# Recognition of a Streptomyces DUF3846 protein by a helical minibinder

The surface that the binder covers on its target, a DUF3846 domain-containing protein from Streptomyces, is built largely from two loops. They present two aromatic side chains and exposed backbone, with basic residues on neighboring helices.

Target sequence: MRIMTVTPTDVVYEVHSADATSLTTLQAECGGPVEAISLTADRVMWVHEDGKSLGQPFNRRATAALKAAGRAFPGDWIAGTAVITGRKGPETTSLTDEQLARTYQDLAIR

Starting binder, 89 residues: SKKKKKLLKLLKKLREAVEKAIDDFSDETKKEVLEIVEELEENTGDYKEIKSLLNYVAVVIEDVGEDSDDVDEVFDVLNAINKFISKLE

Predicted starting complex, target first:
């Protein structure tokens, strides 16, 4: 199974493991309890539920992906590390090749 | 409180500097914004969420002037500042 992590320091990487979509993995990557933000019908962004209150730094690539999906309201920003996964209905899924390619494109802000 | 009032005053100063940068973008208006960000970073007190906002402002303002799309990003920053001021008032 594979997911994508994007850090506020412009590091983008894939996580490959049998439990990559587990809540334990998502929380480990984001550094605490997570909340889900729908990007599209088939992709979800996961972030720390209290990232702003903890003073976590601005994540420009994750914010750009939120805007590309049409999900950002004026003055919205992503603080801290974000993880992007697939979705099928209520189920968190591995990223397909197509979803992965779209995600790399959304994270490219130049 | 005294800390809250000082913080609010500095945030309103930041808002004015960002509005000025939108109207008359230059190296000088950008520098003024970043100087106020630095002053705010020294005066966050117990309000940790200001650190995230200030990092957002600084990153966007440092990149402005490289692309014609920068105005929208600066308006988004202004909206974030206004939301935060409203929370404190």
């Amino acid at each position: 199974m594979r997911i994508m992590t994007v850090t506020p320091t412009d590091v983008v990487y894939e996580v490959h493991s049998a439990d990559a979509t587990s809540l334990t993995t998502l929380q480990a990557e984001c550094g605490g309890p997570v909340e889900a933000i729908s990007l599209t019908a088939d992709r979800v962004m996961w972030v720390h539920e209290d990232g702003k209150s903890l003073g976590q730094p601005f994540n420009r690539r994750a914010t750009a992906a939120l805007k590309a999906a049409g999900r950002a309201f004026p003055g919205d920003w992503i603080a801290g590390t974000a993880v992007i996964t697939g979705r099928k209905g209520p189920e968190t899924t591995s990223l397909t090749d197509e979803q992965l390619a779209r995600t790399y494109q959304d994270l490219a802000i130049r | 409180s005294k800390k809250k009032k000082k913080l609010l005053k500095l945030l309103k100063k930041l808002r004015e500097a960002v509005e000025k940068a939108i109207d008359d973008f230059s190296d000088e208006t950008k520098k003024e914004v970043l100087e106020i960000v630095e002053e705010l970073e020294e005066n966050t007190g117990d309000y940790k969420e200001i650190k995230s906002l200030l990092n957002y402002v600084a990153v966007v303002i440092e990149d402005v002037g490289e692309d014609s799309d920068d105005v929208d990003e600066v308006f988004d920053v202004l909206n974030a500042i206004n939301k935060f001021i409203s929370k404190l008032e």

Binder helix 3 runs along the target from K52 to R60 and meets the target's aromatic pair, F58 and W77. Helix 4 faces target K67 and the loop from P74 to W77. All structures and binding outcomes here come from computation, and none from measurement. Each trial alters the best design so far, called the incumbent, and is judged against it.

## Trial 1. Position 76

The change is D to T at position 76, where the binder's aspartate, in helix 4, forms a salt bridge with target K67. Predicted affinity is far lower. No reliable docking emerges, plausibly because neutral threonine cannot replace the charge pair.

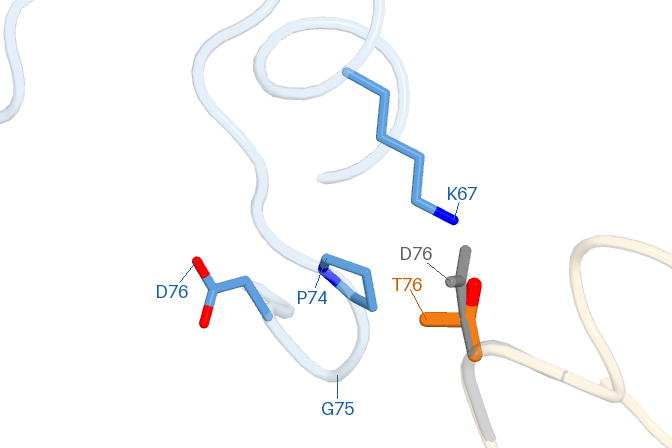
D to T at binder position 76, with the old side chain gray, the new one orange, and target K67, P74, G75 and D76 blue. In every panel, a dashed line is a polar contact in that particular model; only those that persist from model to model count as bonds in the text.

## Trial 2. Positions 76 and 80

Two helix 4 changes come together: D to N at position 76, the partner of target K67, and A to M at position 80, which rests against target G75 and W77. The calculation strongly disfavors the pair. The binder's placement becomes uncertain, and lost charge, added bulk or both could be responsible.

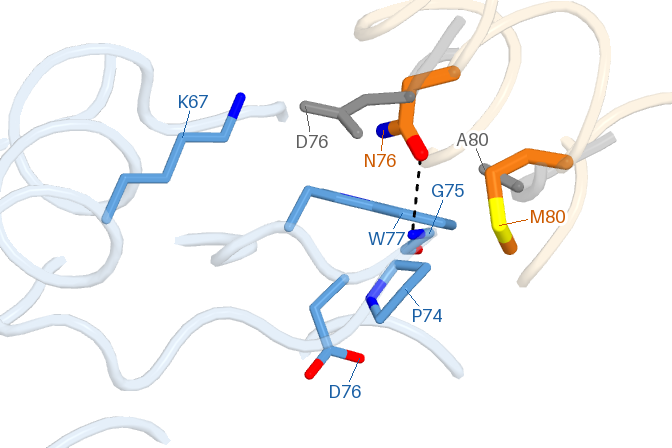
D to N at position 76 and A to M at position 80, with target K67, G75 and W77.

## Trial 3. Position 66

The change E to Y at position 66 alters a binder loop residue with no lasting target contact. Predicted affinity is about the same, and the starting design remains the incumbent. Tyrosine also finds no partner, probably because it lies too far from the interface.

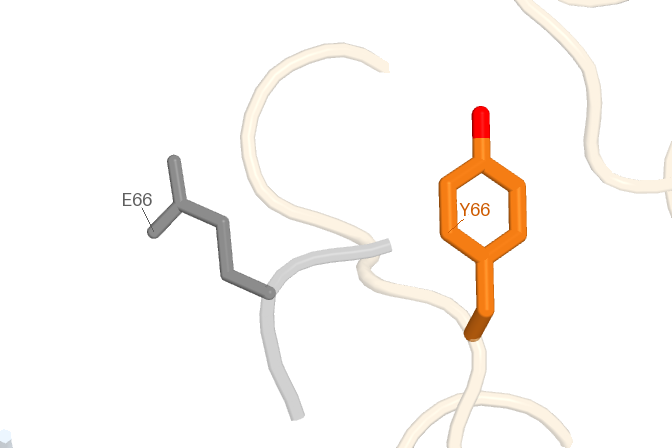
E to Y at position 66, with no target residue near enough to draw.

## Trial 4. Position 80

The binder alanine against target G75 and W77 now changes alone, A to V at position 80. This variant is strongly disfavored by the calculation. Valine keeps both neighbors, but binder L53 loses target W77 and binder N79 loses target P74. The branched side chain may wedge the surfaces apart.

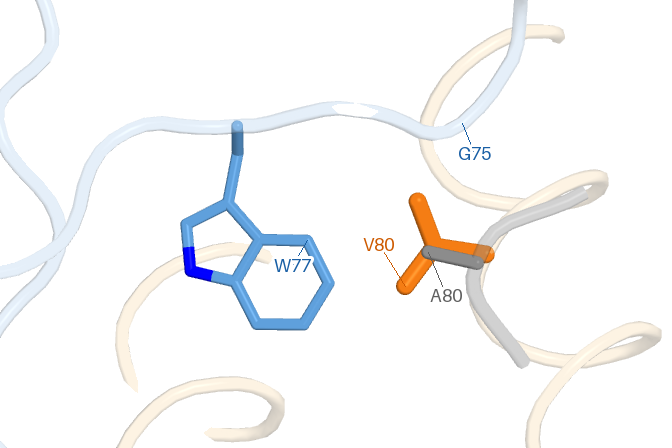
A to V at position 80, beside target G75 and W77.

## Trial 5. Position 52

In helix 3, S to K at position 52 replaces a serine that lies against target G55 and hydrogen bonds to target W77 and the backbone of target Q56. Predicted affinity is much lower. The complex has no dependable arrangement, suggesting that a long, charged chain cannot stand in for the small hydroxyl group.

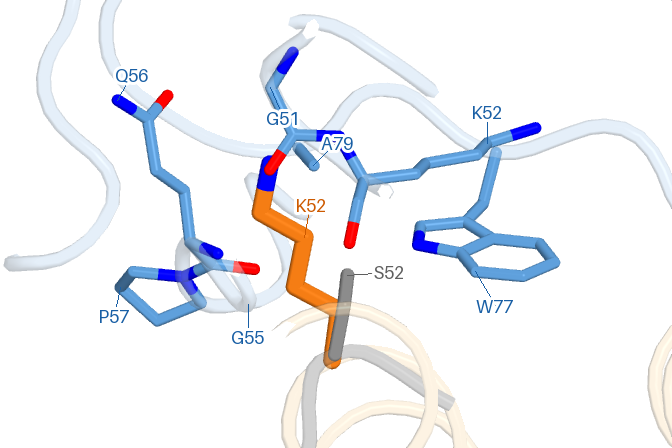
S to K at position 52, among target G55, Q56 and W77.

## Trial 6. Position 55

The change is N to S at position 55, a helix 3 site that touches target P57 and hydrogen bonds to the backbone of target F58. The calculation favors it, and the variant becomes the incumbent. Serine preserves both interactions, while binder K51 gains contact with target G55. The shorter side chain may let the helix settle closer.

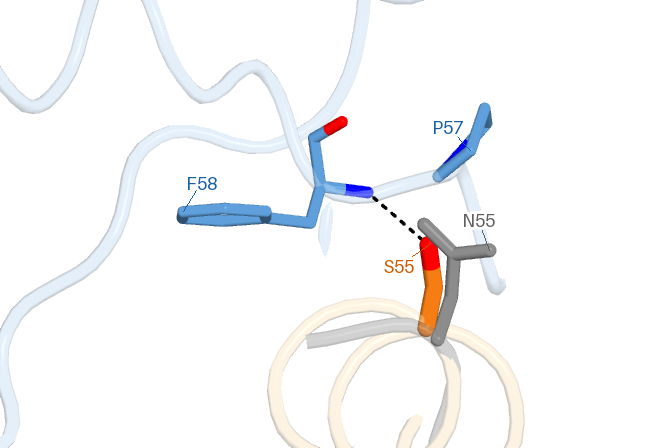
N to S at position 55, beside target P57 and F58.

## Trial 7. Positions 48 and 60

This trial combines K to G at position 48 with V to I at position 60, both in helix 3. The lysine leans on target L54, and the valine only grazes target F58. Predicted affinity is higher, and both changes are carried forward.

Glycine lightly brushes target K52, S53 and G55, while isoleucine sits against target F58. Binder E49 gains a backbone-to-backbone hydrogen bond with target K52, and binder E73 a salt bridge with target R60. Less bulk at one end of the helix and fuller packing at the other may both help, but their effects cannot be separated.

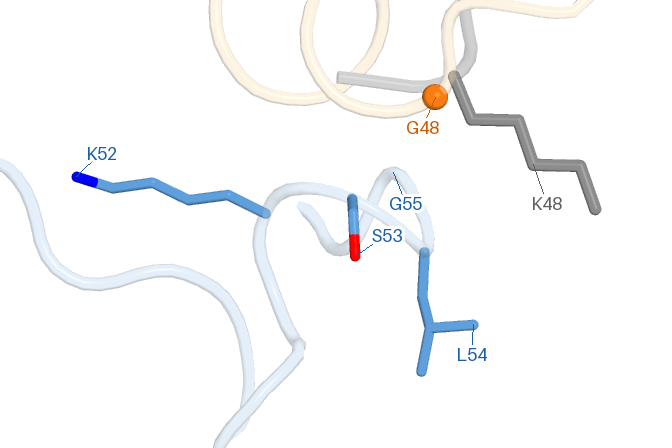
K to G at position 48, with target K52, S53, L54 and G55.

## Trial 8. Position 53

The change L to P at position 53 replaces a helix 3 leucine that contacts target W77. The calculation heavily disfavors it. No trustworthy binding geometry results. Proline lacks the amide hydrogen that a helix uses, so it probably distorts helix 3 besides removing leucine's nonpolar surface.

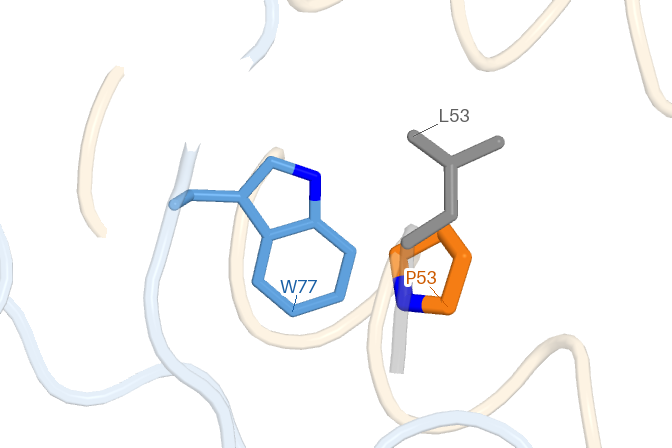
L to P at position 53, next to target W77.

## Trial 9. Positions 52 and 83

Here S to E at position 52 accompanies K to R at position 83. The serine makes its two hydrogen bonds and now nestles among target K52, G55 and W77, while the helix 4 lysine hydrogen bonds to the backbone of target P74. Predicted affinity is far lower. The binder cannot be placed with confidence. Trial 5 makes the loss of serine a likely cause, though arginine may contribute.

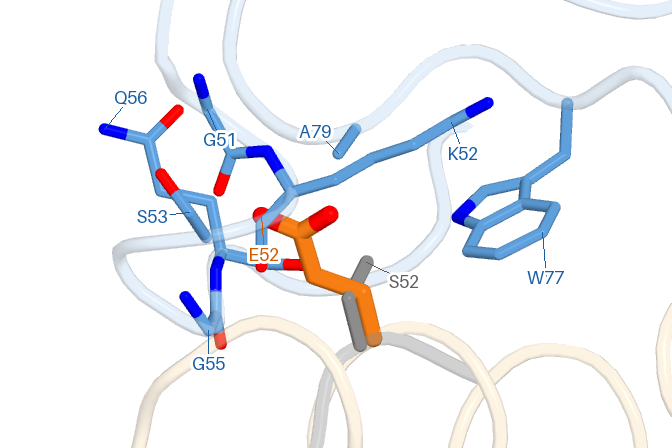
S to E at position 52, among target K52, G55, Q56 and W77.

## Trial 10. Position 52

The change S to M at position 52 exchanges the serine bonded to target Q56 and W77 for a nonpolar residue. It is strongly disfavored by the calculation. Docking is again uncertain. Since positive, negative and neutral replacements fare alike, excess size and the missing hydroxyl are likelier explanations than charge.

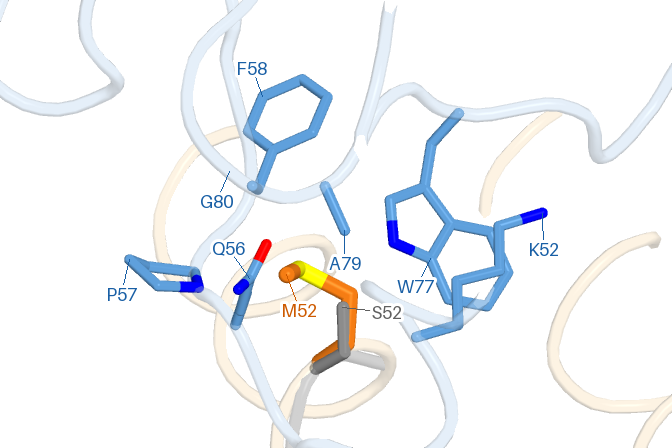
S to M at position 52, with target K52, Q56, F58 and W77.

## Trial 11. Position 60

With I to Y at position 60, an aromatic ring replaces the binder isoleucine lying against target F58. The variant has much lower predicted affinity. Tyrosine holds no consistent target contact, and the salt bridge from binder E73 to target R60 disappears. The ring is probably too large for a space that accepts valine or isoleucine.

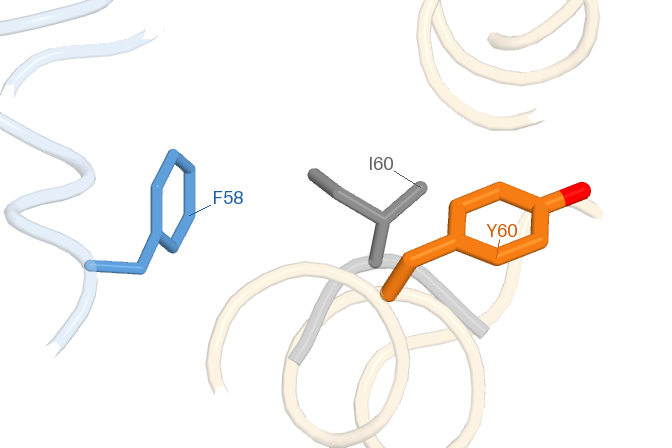
I to Y at position 60, with target F58.

## Trial 12. Positions 49 and 59

Helix 3 receives E to N at position 49 and V to L at position 59. The glutamate touches target K52 and shares a backbone hydrogen bond with it, and the valine contacts target F58. The calculation disfavors this combination by a wide margin. Yet those interactions persist, leucine also reaches target R60, and binder F84 meets target W77. The contacts do not explain the result.

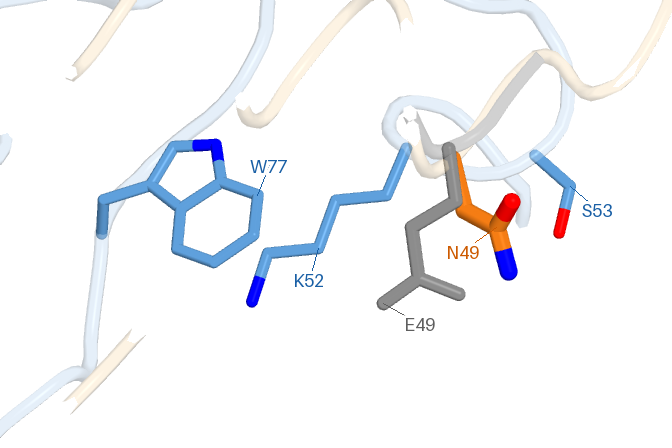
E to N at position 49, with target K52, S53 and W77.

## Trial 13. Position 55

The change S to I at position 55 replaces the serine that touches target P57 and bonds to the backbone of target F58. Predicted affinity is far lower. Isoleucine retains the proline contact but loses the hydrogen bond, and binder S52 parts from target K52. Asparagine and serine both supply that bond, so the site appears to need a compact polar group.

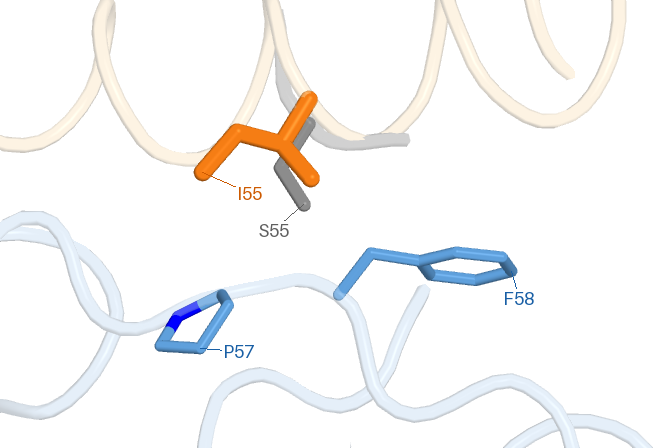
S to I at position 55, beside target P57 and F58.

## Trial 14. Position 84

In helix 4, F to M at position 84 changes a residue without a persistent target contact. Predicted affinity is higher, making this variant the incumbent. Methionine has no regular target partner either, so the contacts offer no explanation. An adjustment of the binder's own packing is one possibility.

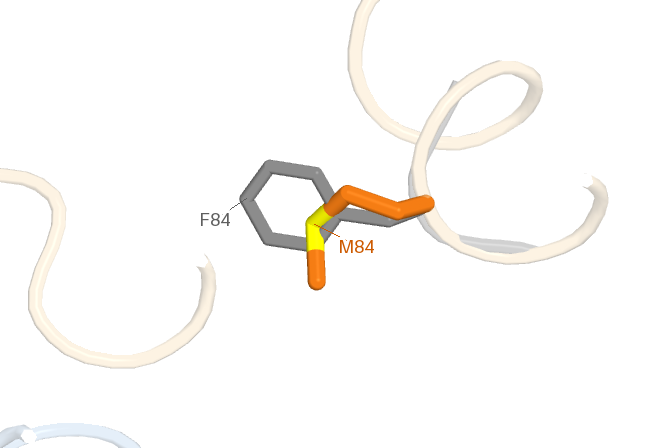
F to M at position 84, with no target residue near enough to draw.

## Trial 15. Position 80

The change A to Q at position 80 lengthens the side chain facing target G75 and W77. It is disfavored by the calculation. Glutamine keeps both contacts and hydrogen bonds to the backbone of target G75, which binder D76 now touches too. However, binder N79 and K83 both lose target P74. Extra bulk seems to disturb the fit along this loop, with flexible glutamine perhaps easier to accommodate than branched valine.

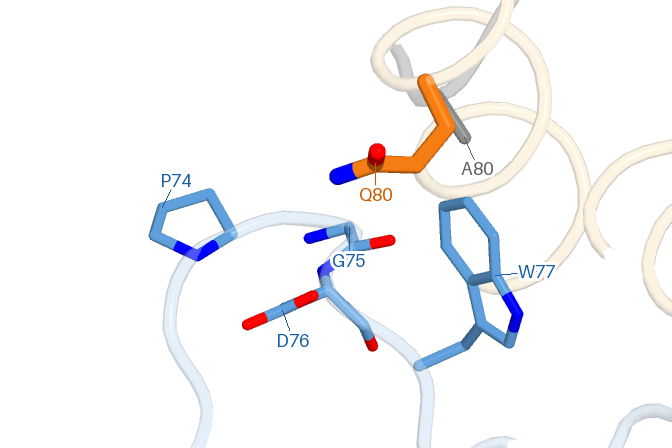
A to Q at position 80, with target P74, G75, D76 and W77.

## Trial 16. Position 59

With V to H at position 59, a polar ring replaces a binder valine adjoining target F58. The calculation shows no clear preference, so the incumbent stands. Histidine contacts target F58 and R60, while binder D63 loses its salt bridge to that arginine. The gain and loss may cancel.

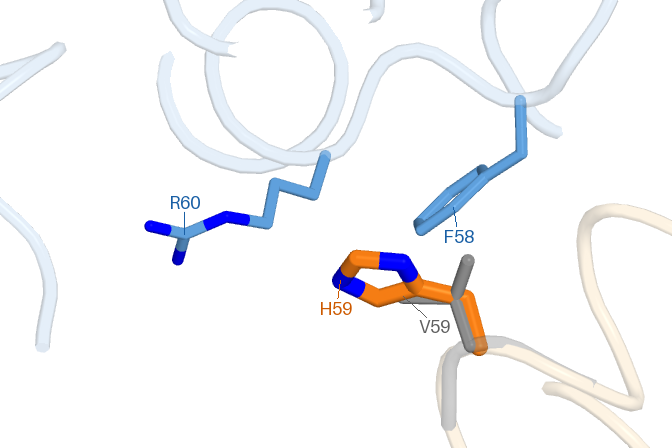
V to H at position 59, beside target F58 and R60.

## Trial 17. Position 56

The change Y to N at position 56 replaces the helix 3 tyrosine that spans target F58 and W77. Predicted affinity is much lower. Asparagine still touches both residues, but binder S52 loses contact with target K52. A small amide probably covers the aromatic pair far less well than a broad ring does.

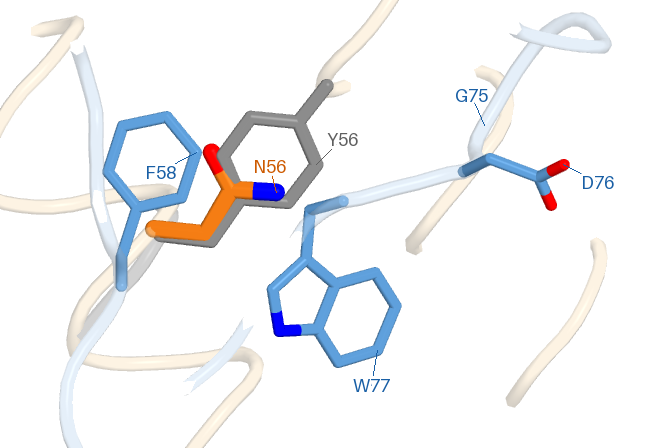
Y to N at position 56, with target F58, G75, D76 and W77.

## Trial 18. Position 67

The change D to T at position 67 alters a binder loop residue that has no sustained contact with the target. Predicted affinity is essentially unchanged, and the incumbent is kept. Threonine likewise makes no lasting contact, consistent with a site outside the interface.

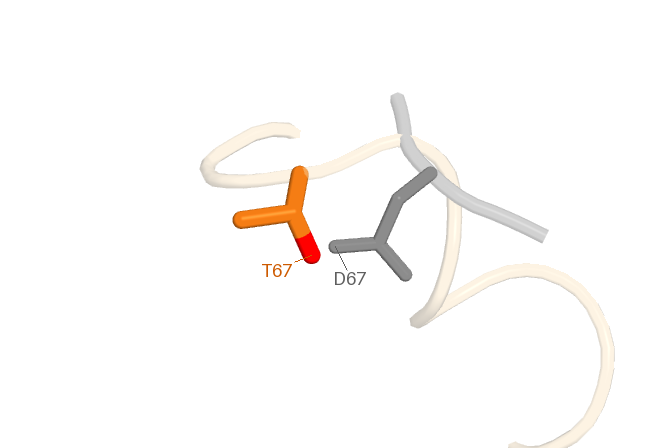
D to T at position 67, with no target residue near enough to draw.

## The resulting design

The best design is the incumbent from trial 14, whose predicted affinity is far higher than that of the start and whose interface is modelled with confidence. It carries K to G at position 48, N to S at position 55, V to I at position 60 and F to M at position 84.

Final sequence: SKKKKKLLKLLKKLREAVEKAIDDFSDETKKEVLEIVEELEENTGDYGEIKSLLSYVAVIIEDVGEDSDDVDEVFDVLNAINKMISKLE

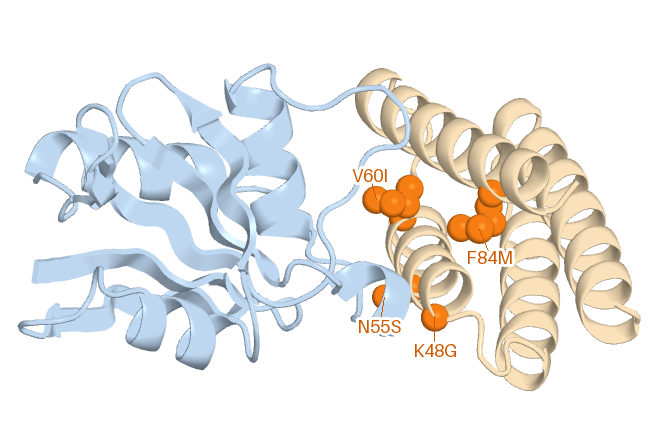
The whole final complex, with the target pale blue, the binder pale orange and side chains that differ from the start as orange spheres.

## What this target wants from a binder

The predictions favor small residues where the binder's helices meet the target's loops. Serines at binder positions 52 and 55 hydrogen bond to the backbone of target Q56 and F58, and alanine at position 80 fits against target G75 and W77.

Around target F58 and W77, they favor nonpolar cover from binder L53, Y56, V59 and I60, although histidine is tolerated at position 59. At the rim, an acidic residue at binder position 76 appears important for pairing with target K67. Binder D63 and E73 pair with target R60, but neither is changed directly. Methionine at position 84 is favored for unclear reasons, and glycine at position 48 is supported only together with isoleucine at position 60.

The predictions argue against larger side chains at binder positions 52 and 80, proline at 53, a branched nonpolar residue at 55, a small polar one at 56, a bulky ring at 60 and loss of the charge at 76. They favor a close fit across both helices, and an added contact does not by itself raise predicted affinity.